Designing an antibody Fv against a Streptomyces carrier domain-containing protein

Target, the carrier domain-containing protein: MQKNAGAEATTLPWLQTTVREVLQLAESEEVAARTLRELAATSLQTVGVQYRILRESAVQVEMSELIGDTTVAELAALIDGRRQSAA

Starting Fv, numbered sequentially along each chain: VH: QVQLQQSGPRLVRPSQTLSLTCAISGDSISSSSAAWSWIRQSPSRGLEWLGRTFYDKKWFNDYAVSVKSRITVNPDTSRNQFTLQLNSVTPEDTALYYCARETNVLFAVVPLYFDYWGQGTLVTVSS VL: QSALTQPASVSGSPGQSITISCTGTSSDIGSYNFVNWYQQHPDKAPKVLLYEVSKRPSGVSSRFSGSKSGNTASLTISGLQAEDQADYHCSSFDLKTGTVFGGGTKLTVL

Co-folded model of the target and the binder:
């Protein structure tokens, strides 16, 4: 498993792991094509994901981006885009 | 019953380091369901959260922006305590300092509220 | 300056209802339902009255209720009693700055 320091291409793997951990899902749970709402995230769990993203990637995503129709894969792409723009 | 007992000096001179200790009984500082915070109170600024330490697979800290350059909050697992160190104090740091336990949801690490508070320590920063 | 805005003081007579406002921004109260209210009597540590906007811990009177709309949260105390005379603090959560507090409101019971 790759460490994601400085490599934007690794965001989806760690984001999937993070979502599974915060939402207490099985390690095999398919999350990439789903939204946090479809995964039944509570409001507290959603804020937990937001916090982990900021801590791990230094990218702030808004609550509206987490509670909307954005899939985990799309969220990873959004994070990658913001990291490259900030460079 | 969770109890927080504070200790430390009440007078600190400008430019020195303010140091306080909070001893915990009835809970573990390593509890994955709690975070451990310092909060201060002054007439001019009211209550002000300063920072916290908590354990989630490893130790983390979060600090308020206003003090981030000068603050350290450290756990001491062997004594079930945590400390506040605030460097380079000025008279503006004169306040009543509280330690507090904040409830956390596992993995979310978002503070919900402060359910247990220490007795408070009035620290005066003066020449 | 405090991150959340509360009135400096409010007053009411026994038996009446009063409301204390707490106004923040879209980055705290507007984004999260982690608004808390603390009661503080003189020379004592604050004690939580409400958390998550409107939830009451065990032992807190149902005379205390809470709500929020947009960037403003409210604490309502009904059936005002002499022992309600205290300072009241709101708090919320901001992702970048952590816990933020209001400036506090002194409630006087006339």
């Amino acid at each position: 498993m790759q460490k994601n320091a400085g490599a934007e291409a690794t965001t989806l793997p760690w984001l999937q792991t993070t979502v599974r951990e915060v939402l207490q899902l099985a390690e095999s749970e398919e999350v990439a094509a789903r939204t946090l709402r479809e995964l039944a995230a509570t409001s507290l769990q959603t804020v937990g994901v937001q916090y982990r993203i900021l801590r791990e990637s230094a990218v702030q995503v808004e609550m509206s981006e987490l509670i909307g129709d954005t899939t985990v894969a799309e969220l990873a792409a959004l994070i990658d885009g913001r990291r490259q723009s900030a460079a | 019953q969770v109890q927080l007992q504070q200790s430390g000096p009440r007078l600190v001179r400008p430019s020195q380091t303010l140091s306080l200790t909070c001893a915990i009984s009835g809970d573990s500082i390593s509890s994955s369901s709690a975070a451990w915070s310092w909060i201060r109170q002054s007439p001019s600024r009211g209550l002000e959260w300063l920072g916290r330490t908590f354990y989630d697979k490893k130790w983390f800290n979060d600090y308020a922006v206003s003090v981030k350059s000068r603050i350290t909050v450290n756990p001491d697992t062997s004594r079930n305590q945590f400390t506040l160190q605030l460097n380079s104090v000025t008279p503006e740091d004169t306040a009543l300092y509280y330690c507090a336990r904040e409830t956390n949801v596992l993995f979310a690490v978002v503070p919900l509220y402060f359910d247990y508070w220490g007795q408070g320590t009035l620290v005066t920063v003066s020449s | 300056q405090s991150a959340l805005t509360q009135p400096a003081s409010v007053s009411g007579s026994p038996g009446q209802s009063i409301t204390i406002s707490c106004t923040g921004t879209s980055s705290d109260i507007g984004s999260y339902n982690f608004v808390n209210w603390y009661q503080q009597h003189p020379d004592k540590a604050p004690k939580v009255l409400l958390y998550e906007v409107s939830k009451r811990p065990s032992g807190v009177s149902s005379r205390f209720s809470g709500s929020k709309s947009g960037n403003t949260a409210s604490l309502t105390i009904s059936g005002l009693q002499a022992e309600d005379q205290a300072d009241y603090h709101c708090s919320s959560f901001d992702l970048k700055t952590g816990t933020v507090f209001g400036g506090g409101t002194k409630l006087t019971v006339l």

Every structure and binding outcome here is a computational prediction, and none has been measured in the laboratory.

1. What does heavy p.Leu112Asp + light p.Phe93Trp do to the starting design? Prediction: The pair is predicted to improve binding greatly and becomes the working design. Where the starting Fv has no reliable placement, light Trp93 in CDR-L3 now rests against target Val47 and Tyr51. Heavy Asp112 in CDR-H3 makes no consistent contact. A broad indole ring plausibly suits this largely nonpolar helical surface, although this step alone cannot separate the two substitutions.

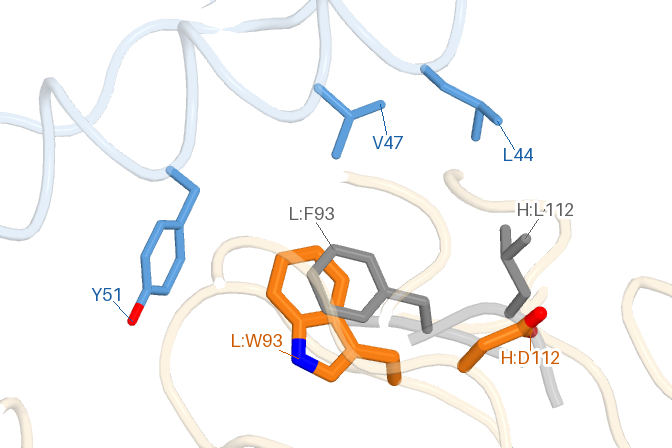
Light p.Phe93Trp + heavy p.Leu112Asp, with old side chains in gray, new ones in orange, and target Leu44, Val47 and Tyr51 in blue. Dashes in these pictures mark polar contacts in a single prediction; the discussion ignores those that don't recur across predictions.

2. How does light p.Phe34Tyr fare in CDR-L1? Prediction: It is inferior by the score and is dropped. Both rings lie against target Leu44 and Val47, so the contacts do not explain the difference. The added hydroxyl may be poorly accommodated beside these nonpolar side chains.

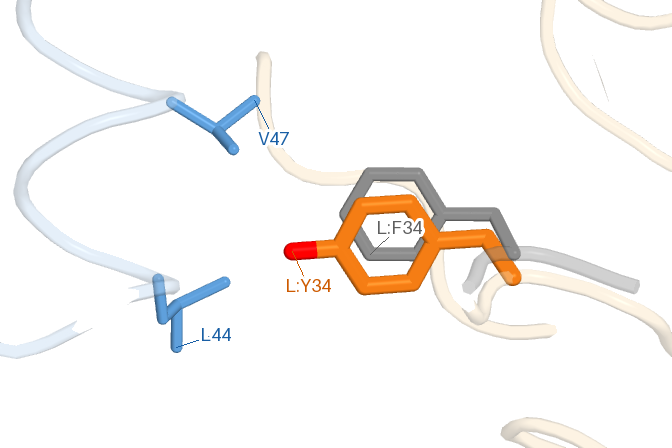
Light p.Phe34Tyr beside target Leu44 and Val47.

3. What follows from heavy p.Lys57Arg in CDR-H2? Prediction: Modelled binding is about the same, and the working design keeps lysine. Either residue forms a salt bridge with target Glu21. Arginine also presses against that glutamate but brings its positive charge near target Arg52, which may cancel any gain.

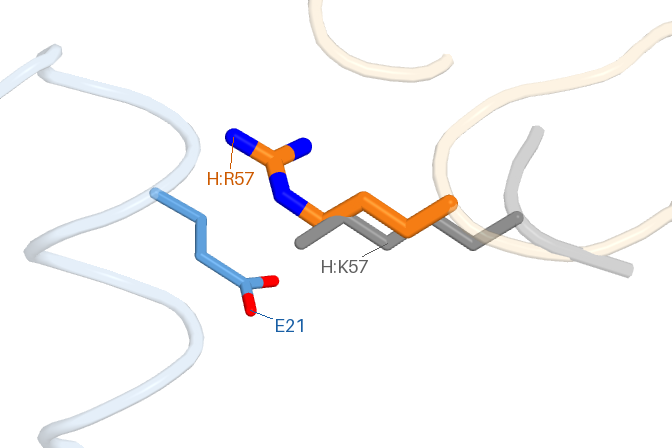
Heavy p.Lys57Arg beside target Glu21.

4. What is the effect of light p.Tyr32Phe in CDR-L1? Prediction: It is predicted to impair binding severely, so tyrosine stays. Light Tyr32 sits against target Val47 and hydrogen-bonds to target Gln50. With phenylalanine, the Fv can no longer be placed with confidence. Since only the hydroxyl is removed, its hydrogen bond probably helps to anchor the complex.

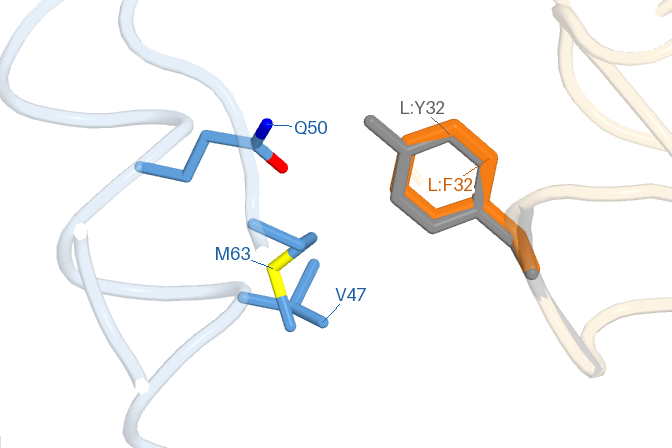
Light p.Tyr32Phe, laid onto the earlier design's pose, with target Val47, Gln50 and Met63.

5. How does heavy p.Asp56Glu in CDR-H2 compare? Prediction: It is about level by the score and is not adopted. Aspartate only grazes target Arg52, whereas glutamate, one carbon longer, reaches it to form a salt bridge. The cost of ordering a flexible side chain and stripping water from the charges may offset that attraction.

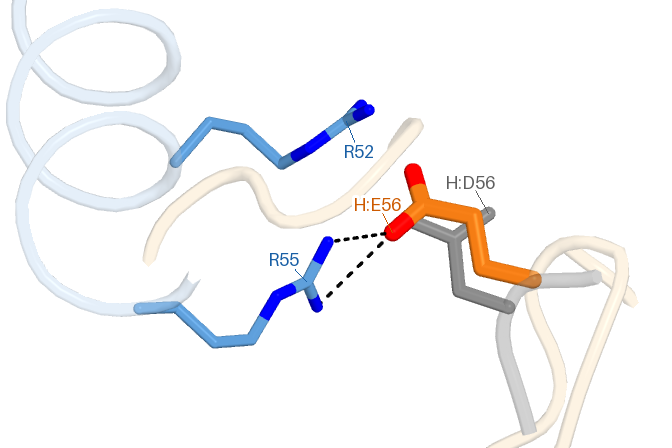
Heavy p.Asp56Glu with target Arg52 and Arg55.

6. What happens with light p.Phe34Pro? Prediction: Expected binding is essentially unchanged, and the working design stands. Proline keeps the contact with target Leu44 but not with Val47. Light Tyr32 exchanges target Val47 and its hydrogen bond to Gln50 for target Ser43 and Ile67, and light Trp93 also loses Val47. The new contacts may compensate for the old, and a phenyl ring at light position 34 appears dispensable.

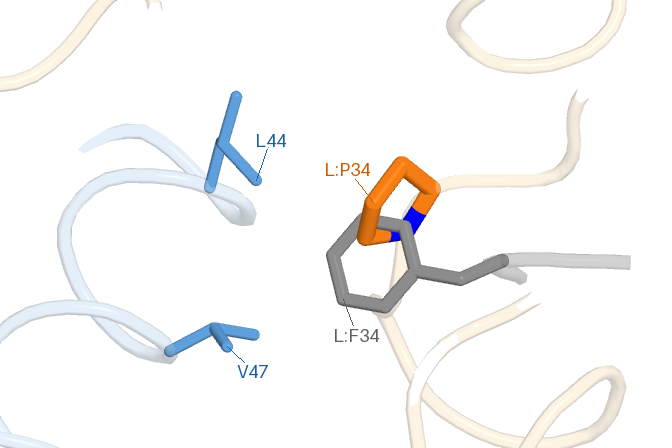
Light p.Phe34Pro with target Leu44 and Val47.

7. What comes of heavy p.Val105Leu + light p.Phe34Leu? Prediction: The pair is superior by the score, and both substitutions are carried forward. In CDR-H3, heavy Val105 touches target Leu44, while its replacement has no stable partner at this stage. Light Leu34 retains target Leu44 but gives up Val47, and heavy Val109 loses target Gly48. These losses do not account for the gain, and neither substitution can be credited alone.

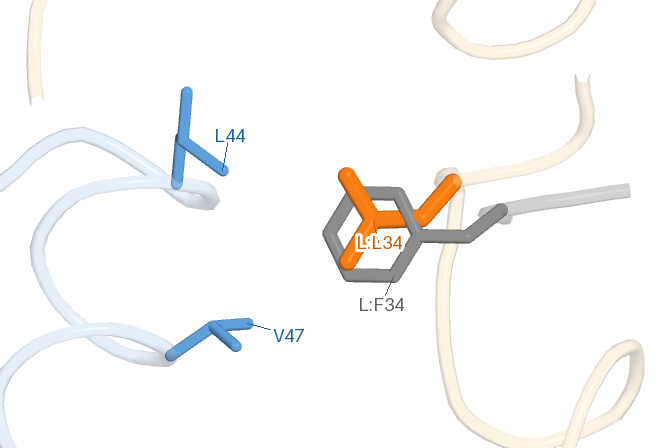
Light p.Phe34Leu with target Leu44 and Val47.

8. How does heavy p.Phe54Trp fare in CDR-H2? Prediction: It is predicted to impair binding and is set aside. Phenylalanine lies against target Tyr51, whereas tryptophan only brushes target Tyr51 and Arg55. The larger ring may be unable to settle into the same space.

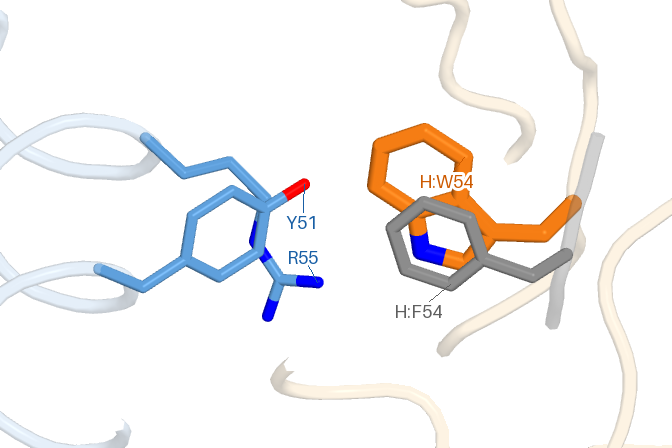
Heavy p.Phe54Trp near target Tyr51 and Arg55.

9. What does heavy p.Phe107Tyr + light p.Leu95Asp do? Prediction: The variant is far inferior by the score, and neither substitution is kept. Light Leu95 in CDR-L3 nestles among target Gln50, Tyr51, Leu54 and Gln60; aspartate loses these contacts and sits near the like charge of target Glu62. Heavy residue 107 in CDR-H3 shifts from target Val22 to Glu21. Heavy Arg52 and light Trp93 lose target Tyr51, and light Lys96 loses its hydrogen bond to target Gln60, though new contacts form elsewhere. Replacing a well-packed leucine with a charge is a plausible cause, but the heavy substitution may contribute.

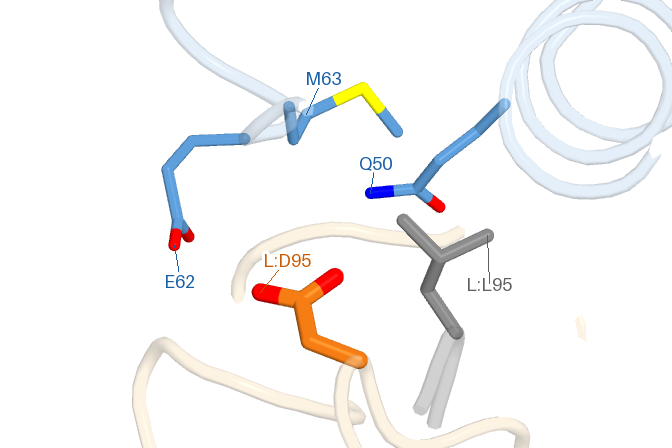
Light p.Leu95Asp, with the old binder laid onto the new pose, near target Gln50, Glu62 and Met63.

10. What is the effect of heavy p.Asp112Leu? Prediction: This return to the starting residue is predicted to improve binding and enters the working design. Aspartate has no lasting contact, while leucine meets target Leu44. That hydrophobic pairing seems to outweigh a lost hydrogen bond between light Lys96 and target Gln60. The result also points to light Trp93 as the source of the gain in step 1.

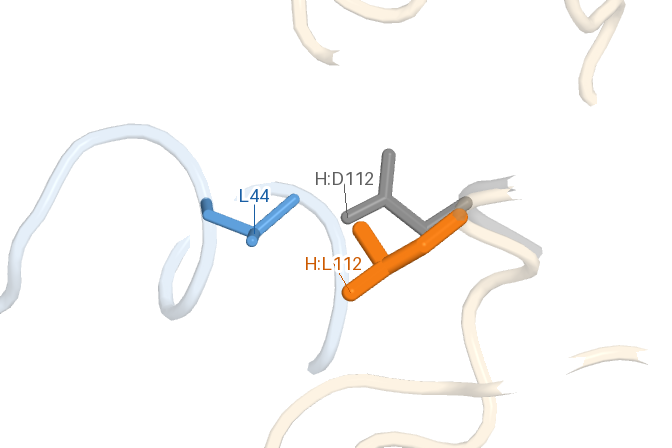
Heavy p.Asp112Leu beside target Leu44.

11. How does heavy p.Arg52Phe + heavy p.Leu106Asn compare? Prediction: The pair is predicted to impair binding greatly and is discarded. Heavy Arg52 in CDR-H2 hydrogen-bonds to target Tyr51; in the variant, the Fv sits differently and the phenylalanine meets target Leu44. Heavy residue 106 in CDR-H3 goes from no regular contact to a glancing one with target Gln60. Losing the hydrogen bond may permit the shift, though the two effects are not separated.

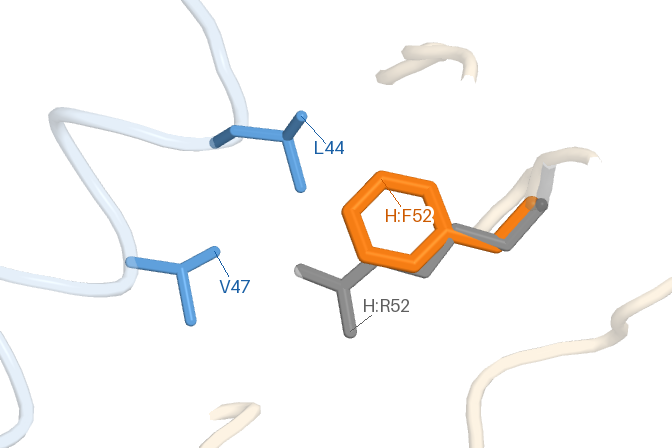
Heavy p.Arg52Phe, with the old binder laid onto the new pose, near target Leu44 and Val47.

12. What happens with light p.Trp93Phe? Prediction: By the score it is far inferior, and tryptophan remains. The indole spans target Val47 and Tyr51, while the smaller ring reaches only Tyr51. Light Lys96 also comes away from target Gln60. This single substitution suggests that the site needs a wide ring as well as an aromatic one.

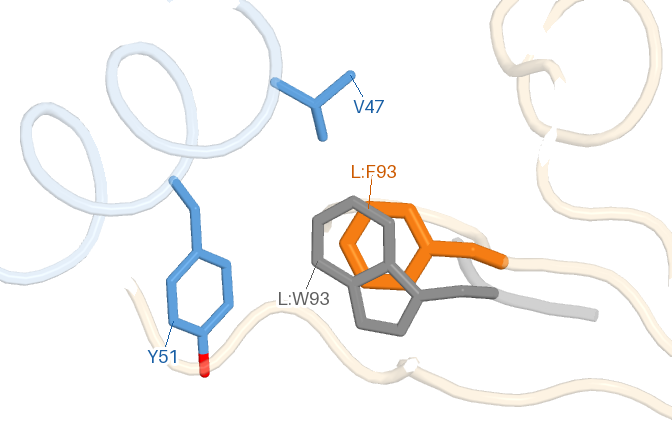
Light p.Trp93Phe with target Val47 and Tyr51.

13. What follows from heavy p.Val109Phe in CDR-H3? Prediction: It is superior by the score and joins the working design. Valine skims target Tyr51 and Arg55, and phenylalanine makes only faint contact with Tyr51. The new side chain offers more nonpolar surface, but the contacts leave the gain unexplained.

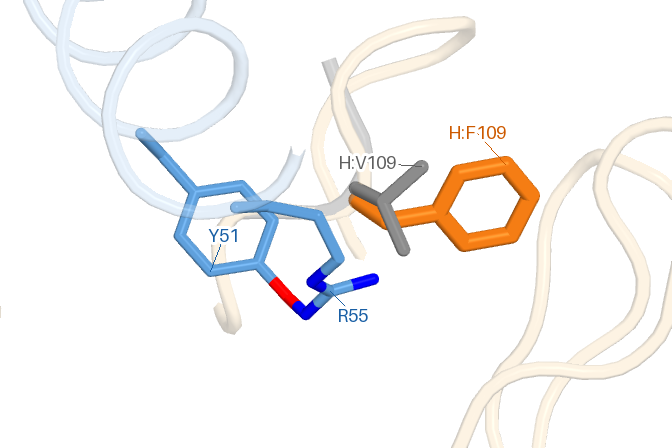
Heavy p.Val109Phe near target Tyr51 and Arg55.

14. How does light p.Trp93Phe fare with heavy Phe109 present? Prediction: It is again predicted to impair binding, though less sharply, and is not kept. Phenylalanine once more holds target Tyr51 and loses Val47. Light Leu34 gains contact with target Leu44, but heavy Phe60 leaves target Arg55 and heavy Asp62 loses its hydrogen bond to target Tyr51. Tryptophan may therefore help to position the heavy chain too.

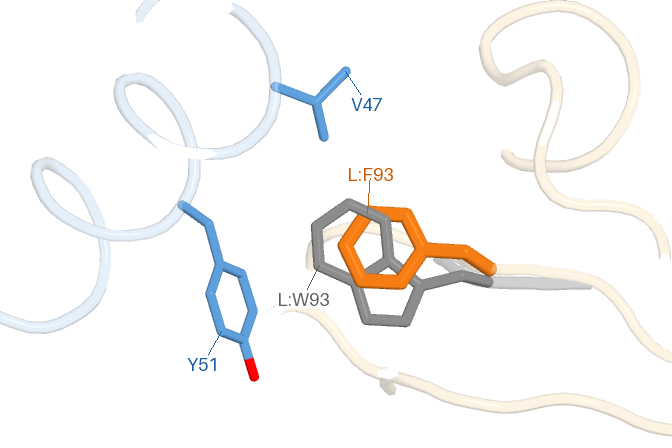
Light p.Trp93Phe beside target Val47 and Tyr51.

15. What comes of light p.Tyr32Ile + light p.Leu95Asn? Prediction: The pair is far inferior by the score, leaving the working design as it is. Light Ile32 touches target Val47 and Met63 but cannot make tyrosine's hydrogen bond to target Gln50. Light Asn95 keeps Gln50 and loses target Tyr51, Leu54 and Gln60. Neighboring contacts rearrange, with light Trp93 leaving target Val47 and heavy Val110 leaving target Tyr51. Either substitution could be responsible, in line with steps 4 and 9.

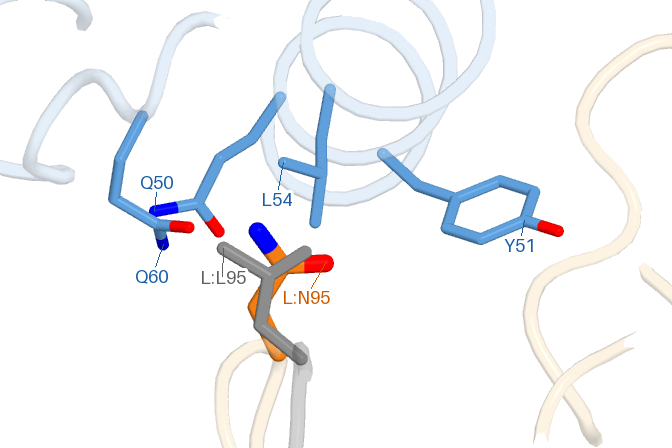
Light p.Leu95Asn with target Gln50, Tyr51, Leu54 and Gln60.

16. What does light p.Leu95Ile do? Prediction: Computed binding is about the same, and leucine is retained. Isoleucine preserves the contacts with target Gln50, Tyr51 and Leu54 but misses Gln60, while heavy Asp56 gains contact with target Arg55. The site seems to accept either branched nonpolar shape.

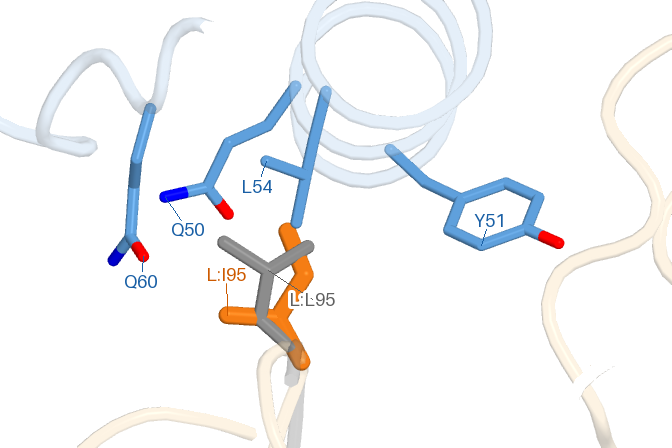
Light p.Leu95Ile with target Gln50, Tyr51, Leu54 and Gln60.

The best design overall carries heavy p.Val105Leu + heavy p.Val109Phe + light p.Phe34Leu + light p.Phe93Trp. It is far superior to the start by the score, and its interface is predicted with confidence.

Final Fv: VH: QVQLQQSGPRLVRPSQTLSLTCAISGDSISSSSAAWSWIRQSPSRGLEWLGRTFYDKKWFNDYAVSVKSRITVNPDTSRNQFTLQLNSVTPEDTALYYCARETNLLFAFVPLYFDYWGQGTLVTVSS VL: QSALTQPASVSGSPGQSITISCTGTSSDIGSYNLVNWYQQHPDKAPKVLLYEVSKRPSGVSSRFSGSKSGNTASLTISGLQAEDQADYHCSSWDLKTGTVFGGGTKLTVL

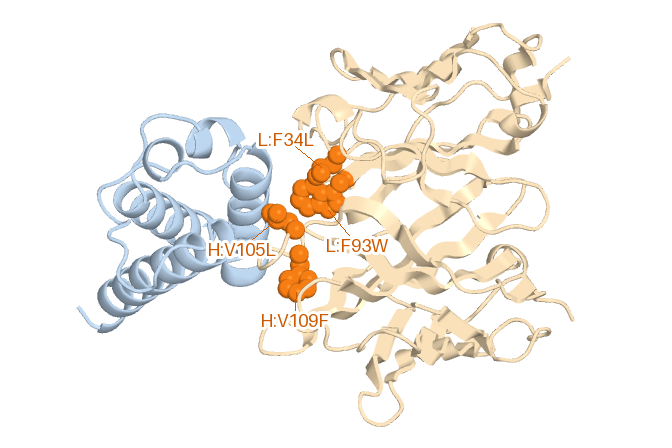
The whole final complex, with the target in pale blue, the binder in pale orange and side chains that differ from the start as orange spheres.

The predictions favor a binder that covers the target's helical face at Leu44, Val47, Tyr51 and Leu54 with nonpolar side chains. The clearest preferences are tryptophan at light 93, spanning target Val47 and Tyr51, and leucine over aspartate at heavy 112, against target Leu44. Leucine or isoleucine suits light 95. Heavy Phe109 is favored for unclear reasons. Light Leu34 and heavy Leu105, the latter reaching target Leu44 in the final model, are supported only as a pair.

Around this patch, the predictions favor keeping the hydrogen bond from light Tyr32 to target Gln50 and, less certainly, the one from heavy Arg52 to target Tyr51. Lysine or arginine at heavy 57 can pair with target Glu21, while an extra salt bridge from heavy 56 brings no evident benefit. They disfavor phenylalanine at light 32 or 93, tyrosine at light 34 and tryptophan at heavy 54. Polar or acidic residues at light 95 also look unfavorable, although that evidence comes only from paired substitutions.